Design review of a minibinder against a Kaiserbacteria toxin-antitoxin repressor

The target was the cytotoxic translational repressor of a toxin-antitoxin stability system from Candidatus Kaiserbacteria, possibly a single domain of it.

Target sequence: MEWTFFFSQQAEKFLAHRHLPDTFAIEPVRRAIQKLMGEVVAVDLRKTSGKWVNCYRVRTGKVRVIFSINFERYHVLIEVVDNRGSVYR

Starting binder sequence: QEDEEEMYRLFTPEQRIEFYSMRRQVREMAAKDPKEALKLVKKFAKQAIKKAKKAKDKKAAIKLAKELLKEVIKEEKKAKKKAKKAAQ

Modelled complex:
Amino acid sequence: MEWTFFFSQQAEKFLAHRHLPDTFAIEPVRRAIQKLMGEVVAVDLRKTSGKWVNCYRVRTGKVRVIFSINFERYHVLIEVVDNRGSVYR
Amino acid sequence: QEDEEEMYRLFTPEQRIEFYSMRRQVREMAAKDPKEALKLVKKFAKQAIKKAKKAKDKKAAIKLAKELLKEVIKEEKKAKKKAKKAAQ
Repeated sequence: MEWTFFFSQQAEKFLAHRHLPDTFAIEPVRRAIQKLMGEVVAVDLRKTSGKWVNCYRVRTGKVRVIFSINFERYHVLIEVVDNRGSVYR
Repeated sequence: QEDEEEMYRLFTPEQRIEFYSMRRQVREMAAKDPKEALKLVKKFAKQAIKKAKKAKDKKAAIKLAKELLKEVIKEEKKAKKKAKKAAQ
């Protein structure tokens, strides 16, 4: 199974501003996907609501990522990337 | 700003993926060849305008074309700024 990852404007700006690679956001999300597929994975995964309805939120260490999944196309859209103490508005 | 929130509400994730994918391709090309990046974003904008003229749901298609035209303007400004700096 091969997932394709896409990034929102906020996610791209966050990574670029902090000089972080795409994998900074992709790694937590891969672990989240493994858990969603039924694997035993130690990751804090939650379904979101409100503005981010039909999205998931994953936290691992200091990283928080909000993403959506298209299970038919194997697309993952990374909507929000945040780190502890983020000051992004 | 307000347009970004409205875009999240008006577009599905797959529609936004189409736009973000095109923008990333333009940005990656711009790092290598700014003239080719400008050509690429103009091509995307022309394709989006053409789709909007034929679309049943013209509102979403027109919005996508407008967002790509904003990207054309950004790439033109970057090209002008880089040319000015190189002339100094």

All structures and effects on binding were computed predictions, and none was measured.

The binder mutations p.Glu4Gln and p.Arg27Glu were predicted to render it far less potent than the starting design, which remained the running best. Glu4 had only grazed target Gln9, but Arg27, in helix 2, had formed a salt bridge with target Glu12. Reversing that charge plausibly caused repulsion, although the mutant could not be placed reliably and neither mutation was tried alone.

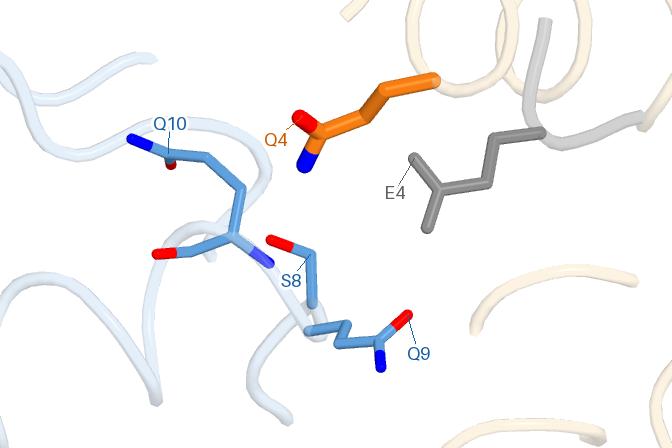
Binder p.Glu4Gln with target Ser8, Gln9 and Gln10, showing the old side chain in gray, the new one in orange and target residues in blue. Dashes in these pictures mark polar contacts in a single prediction; a bond that most other predictions lack is treated as absent in the text.

For p.Glu14Thr with p.Arg23His, the computed verdict was an impaired binder. In helix 2, Glu14 had hydrogen-bonded to target Asn70 and His75 and paired with target Arg73, while Arg23 had hydrogen-bonded to target Gln9. The shorter replacements may have lacked the reach, but no dependable pose emerged to show it.

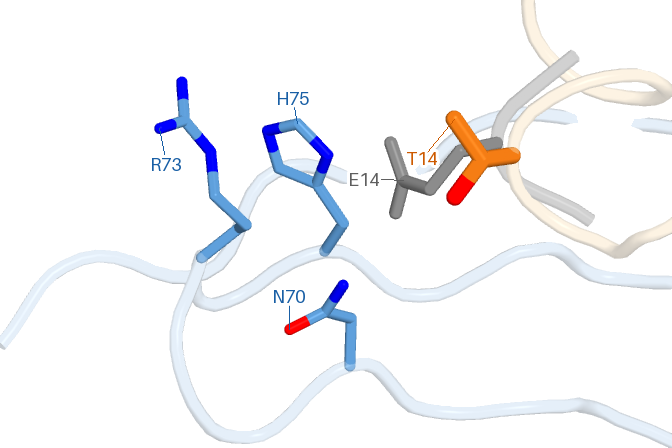
Binder p.Glu14Thr with target Asn70, Arg73 and His75.

According to the prediction, p.Glu14Asp with p.Arg23Tyr made the binder worse at holding the target. Its placement was again uncertain. Aspartate kept the negative charge on a shorter arm, so length may have mattered at binder position 14, or tyrosine may have served target Gln9 poorly.

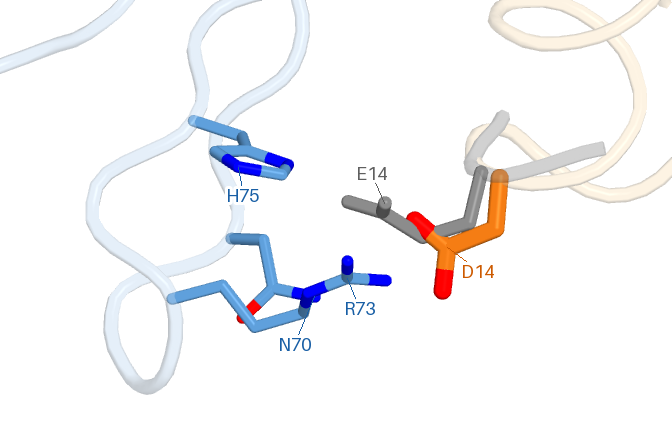
Binder p.Glu14Asp with target Asn70, Arg73 and His75.

The p.Tyr8Arg substitution enhanced predicted affinity and became the running best. Like the tyrosine, this helix 1 arginine lay against target Trp52, where a cation could interact favorably with the aromatic ring. Binder Glu4 also gained a hydrogen bond to the backbone of target Gln9, and binder Arg24 settled against target Phe7.

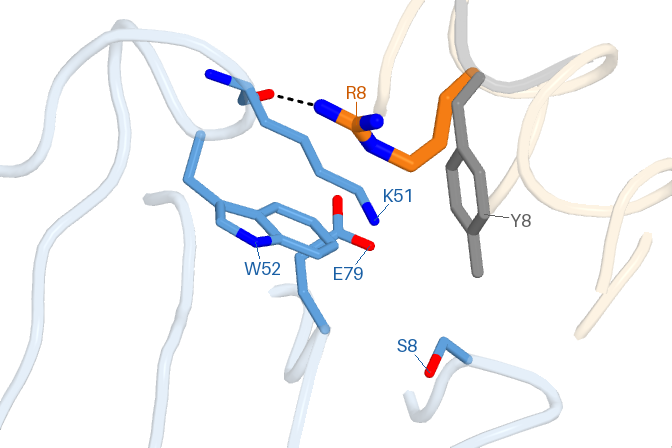
Binder p.Tyr8Arg with target Ser8, Lys51, Trp52 and Glu79.

Bearing p.Glu14Asn and p.Lys54Asn, the binder was expected to bind far less strongly. Asn14 gave up the hydrogen bonds to target Asn70 and His75 and merely brushed target Arg73, while binder Ile17 slipped off target His75 and Leu77. Binder position 54, in helix 3, had no lasting target contact before or after.

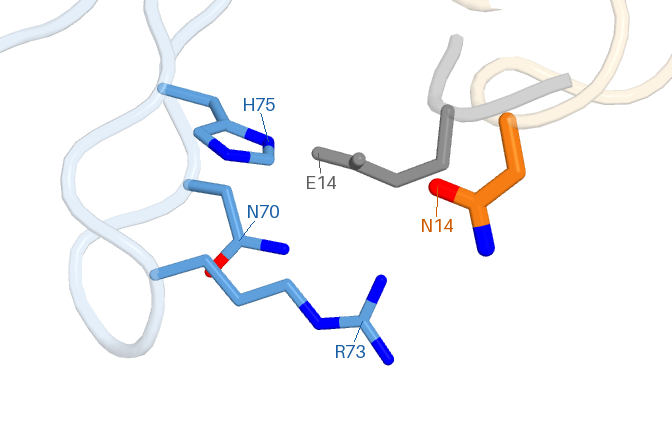
Binder p.Glu14Asn with target Asn70, Arg73 and His75.

On its own, p.Glu14Asn gave a loss in predicted affinity. Asn14 made no stable contact, and binder Ile17 again left target His75, suggesting that the longer, charged glutamate anchored this stretch of helix. The contacts did not clearly explain why adding p.Lys54Asn had deepened the loss.

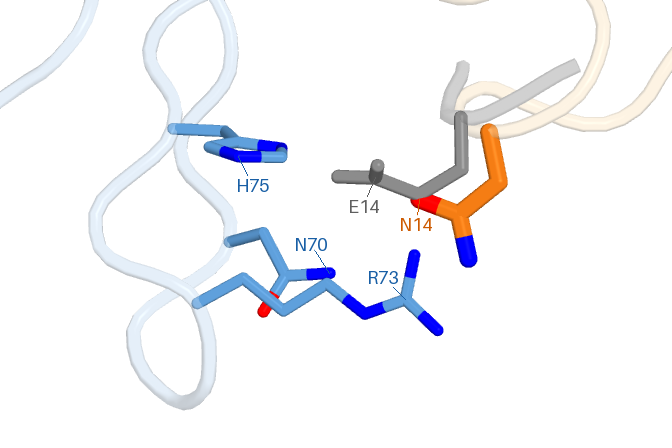
Binder p.Glu14Asn with target Asn70, Arg73 and His75.

Combining p.Glu14Asn with p.Ser21Arg was predicted to render the binder far less potent than the running best. Ser21, also in helix 2, had only skimmed target Phe6. Removing the Glu14 hydrogen bonds probably contributed, but without a trustworthy pose the arginine's role was unclear.

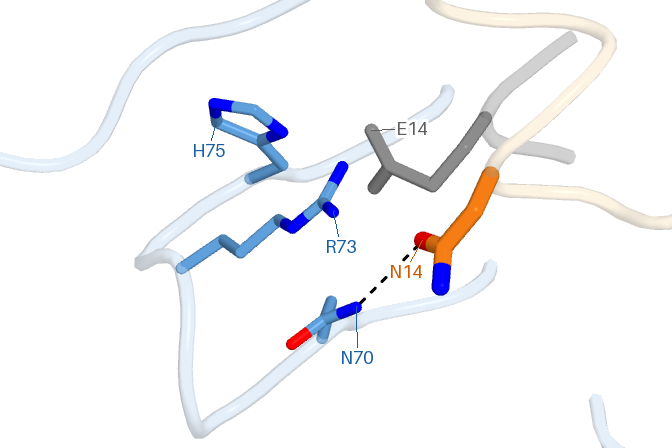
Binder p.Glu14Asn with target Asn70, Arg73 and His75.

The modelled verdict on p.Arg24Ser was an impaired binder. Arg24, in helix 2, had rested on target Phe7 and formed salt bridges with target Glu12 and Asp22. The small, neutral serine kept none of this, and binder Tyr20 lost its packing against target Phe7 and Leu77.

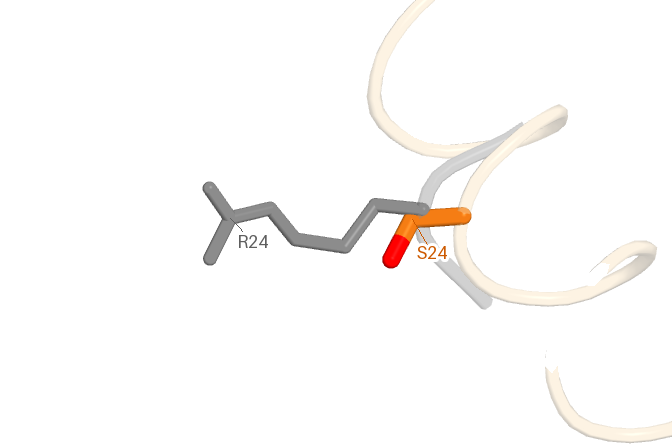
Binder p.Arg24Ser, with the old binder laid onto the new pose and no target residue near enough to draw.

According to the prediction, p.Glu14Asn with p.Ile49Leu made the binder much worse at holding the target, and its position could not be settled. The Glu14 hydrogen bonds were again a likely casualty. Ile49, in helix 3, had made no lasting target contact, so the contacts left the extra damage unexplained.

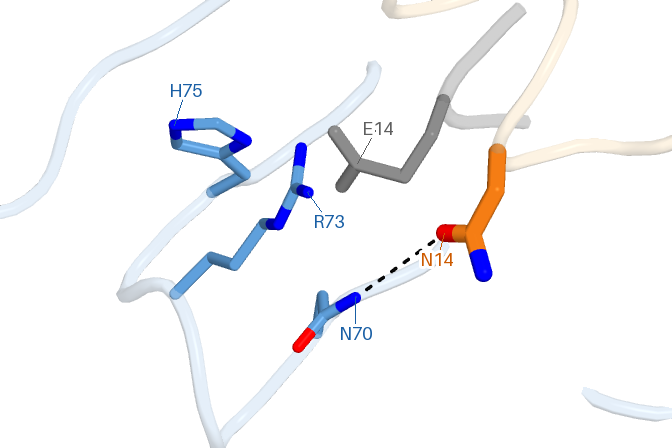
Binder p.Glu14Asn with target Asn70, Arg73 and His75.

The p.Ser21Arg substitution alone was roughly neutral for predicted affinity and was not kept. Arginine lay against target Phe6 more fully than serine had, but the extra contact brought no evident benefit.

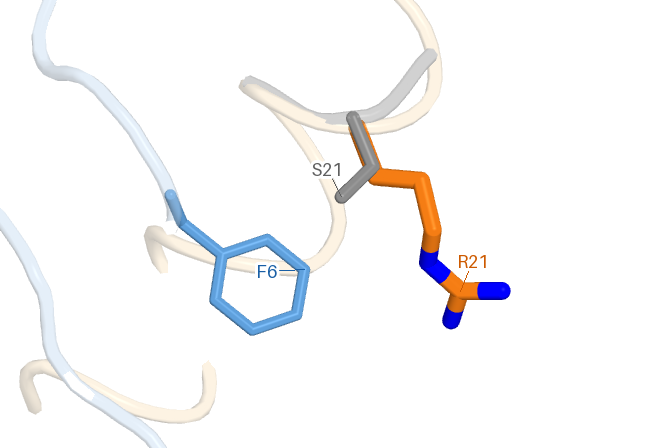
Binder p.Ser21Arg with target Phe6.

Bearing p.Ser21Arg and p.Arg24Ser, the binder was modelled to bind with about unchanged strength, and the running best stood. Ser24 again lost the arginine's contacts, but Arg21 leaned on target Phe6, and binder Arg23 took over from Arg27 in pairing with target Glu12. Since p.Arg24Ser alone had been harmful, Arg21 apparently compensated, perhaps through this rearrangement.

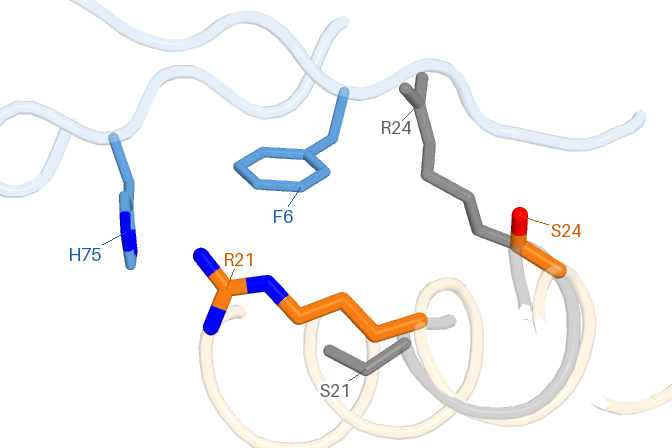
Binder p.Arg24Ser and p.Ser21Arg with target Phe6 and His75, the old binder laid onto the new pose.

The mutant with p.Glu5Ser and p.Pro13Met showed a gain in computed affinity and became the running best. In helix 2, Pro13 had scarcely reached target Ser68 and Leu77, whereas the long, flexible methionine spread across target strand residues Ser68, Ile69, Asn70, His75, Val76 and Leu77. Ser5, in helix 1, stayed peripheral, skimming target Lys51 and Trp52. The added packing was the likelier cause, though the mutations arrived together.

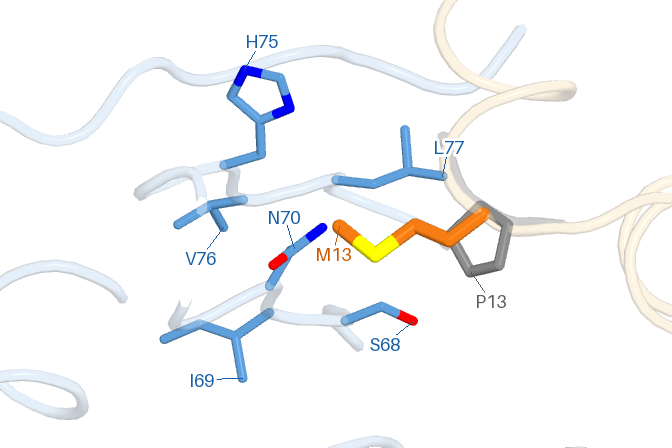
Binder p.Pro13Met with target Ser68, Ile69, Asn70, His75, Val76 and Leu77.

Together, p.Gln1Met and p.Met13Tyr were expected to render the binder far less potent. At the N-terminus, Met1 still touched target Val80 but lacked the glutamine's hydrogen bond to target Asp82. Tyr13 lost target Ile69, His75 and Val76, and binder Glu14 and Ile17 both let go of His75. A rigid ring may have fitted this surface less well than methionine.

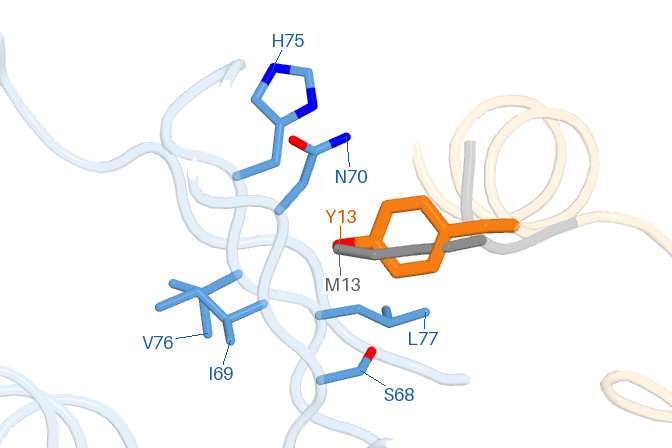
Binder p.Met13Tyr with target Ser68, Ile69, Asn70, His75, Val76 and Leu77.

For p.Met13Pro with p.Tyr20Phe, the predicted verdict was a badly impaired binder. Restoring proline reduced the broad strand packing to glancing contact with target Ser68 and Leu77. Phe20, in helix 2, kept target Phe7, Ser8 and Leu77 and lost Gln9. Removing methionine was the larger change in contacts and the more probable cause.

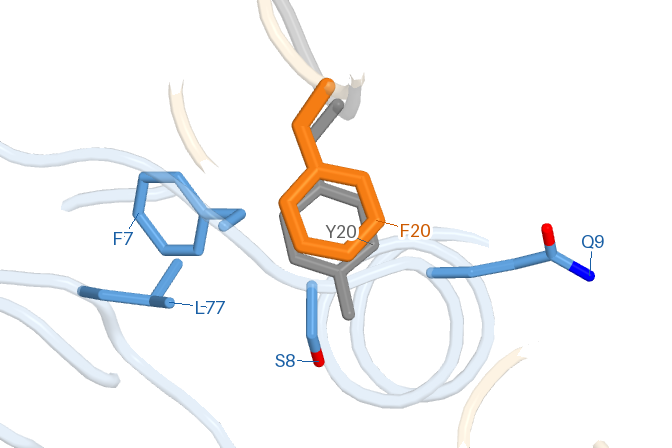
Binder p.Tyr20Phe with target Phe7, Ser8, Gln9 and Leu77.

By the model's estimate, p.Arg8Leu with p.Glu75Lys made the binder much worse at holding the target. In the running best, Arg8 had hydrogen-bonded to the backbone of target Lys51 and Val53 and formed a salt bridge with target Glu79. Leucine could only rest against Lys51 and Trp52. In helix 4, Lys75 dropped the glutamate's hydrogen bond to target Gln9, so either polar loss could have mattered.

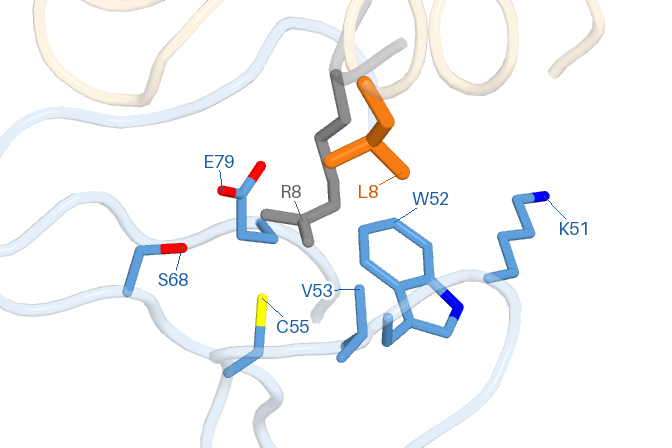
Binder p.Arg8Leu with target Lys51, Trp52, Val53, Cys55, Ser68 and Glu79.

The p.Ser5Asp and p.Ile17Val substitutions reduced predicted affinity. Asp5 gained a salt bridge with target Lys51, but the smaller Val17, in helix 2, held only target Phe6 and Leu77 and no longer reached His75. Binder Arg8 also lost its backbone hydrogen bond to target Val53. The new ion pair apparently did not offset these losses.

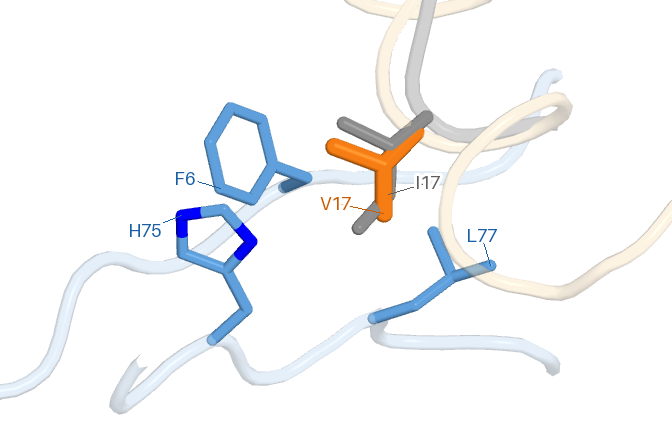
Binder p.Ile17Val with target Phe6, His75 and Leu77.

Bearing p.Gln1Pro and p.Tyr20Phe, the binder was predicted to bind more strongly and became the running best. Pro1 gave up target Val80 and Asp82, while Phe20 matched the tyrosine's packing against target Phe7, Ser8, Gln9 and Leu77, suggesting that the hydroxyl was dispensable. Binder Glu4 gained hydrogen bonds to target Ser8 and the Gln9 backbone, which may have helped, but neither mutation could be credited alone.

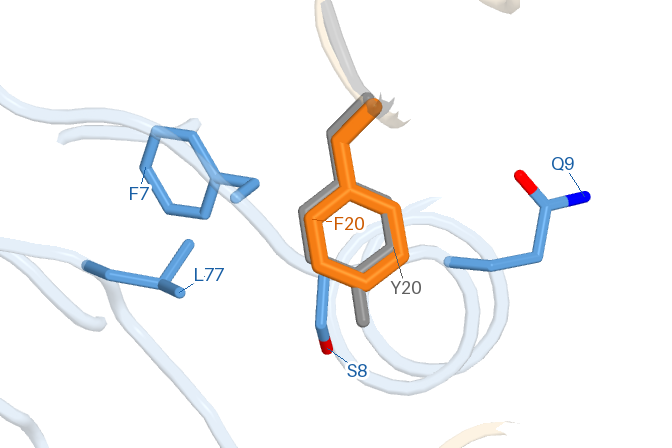
Binder p.Tyr20Phe with target Phe7, Ser8, Gln9 and Leu77.

On this background, p.Glu14Asn with p.Ser21Arg gave a large loss in computed affinity. Asn14 only grazed target Asn70 and Arg73, losing the glutamate's hydrogen bonds to Asn70 and His75, and binder Glu4 lost those to target Ser8 and Gln9. Arg21 again lay against target Phe6 but evidently could not compensate.

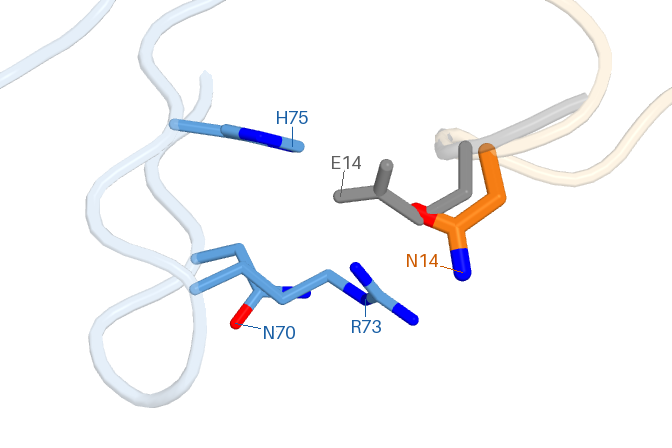
Binder p.Glu14Asn with target Asn70, Arg73 and His75.

The best design overall carried p.Gln1Pro, p.Glu5Ser, p.Tyr8Arg, p.Pro13Met and p.Tyr20Phe. It was predicted to bind far better than the start, with a confidently modelled interface.

Final binder sequence: PEDESEMRRLFTMEQRIEFFSMRRQVREMAAKDPKEALKLVKKFAKQAIKKAKKAKDKKAAIKLAKELLKEVIKEEKKAKKKAKKAAQ

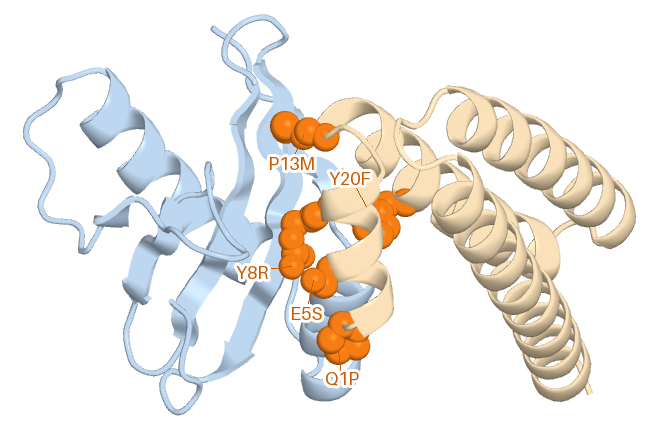
The final complex, with the target in pale blue, the binder in pale orange and side chains that differ from the start as orange spheres.

The predictions favored a binder that laid helix 2 across the target's strands, with flexible, hydrophobic Met13 covering Ser68 to Asn70 and His75 to Leu77, Ile17 against Phe6, His75 and Leu77, and an aromatic ring at position 20 against Phe7 to Gln9. Glu14 had the strongest support, since every mutant that replaced it fared worse, so its reach and hydrogen bonds to target Asn70 and His75 appeared worth keeping.

Around that core, the predictions favored binder Arg8 against target Trp52 and arginines at 24 and 27 facing target Glu12. The best design also kept binder Arg16 paired with target Glu79, and binder Glu4, Arg23 and Glu75 around target Gln9. They disfavored shorter residues at binder position 14 and serine at 24 without Arg21. On the weaker evidence of paired mutations, they also argued against proline or tyrosine at 13, valine at 17, leucine at 8, and charge reversal at 27 or 75.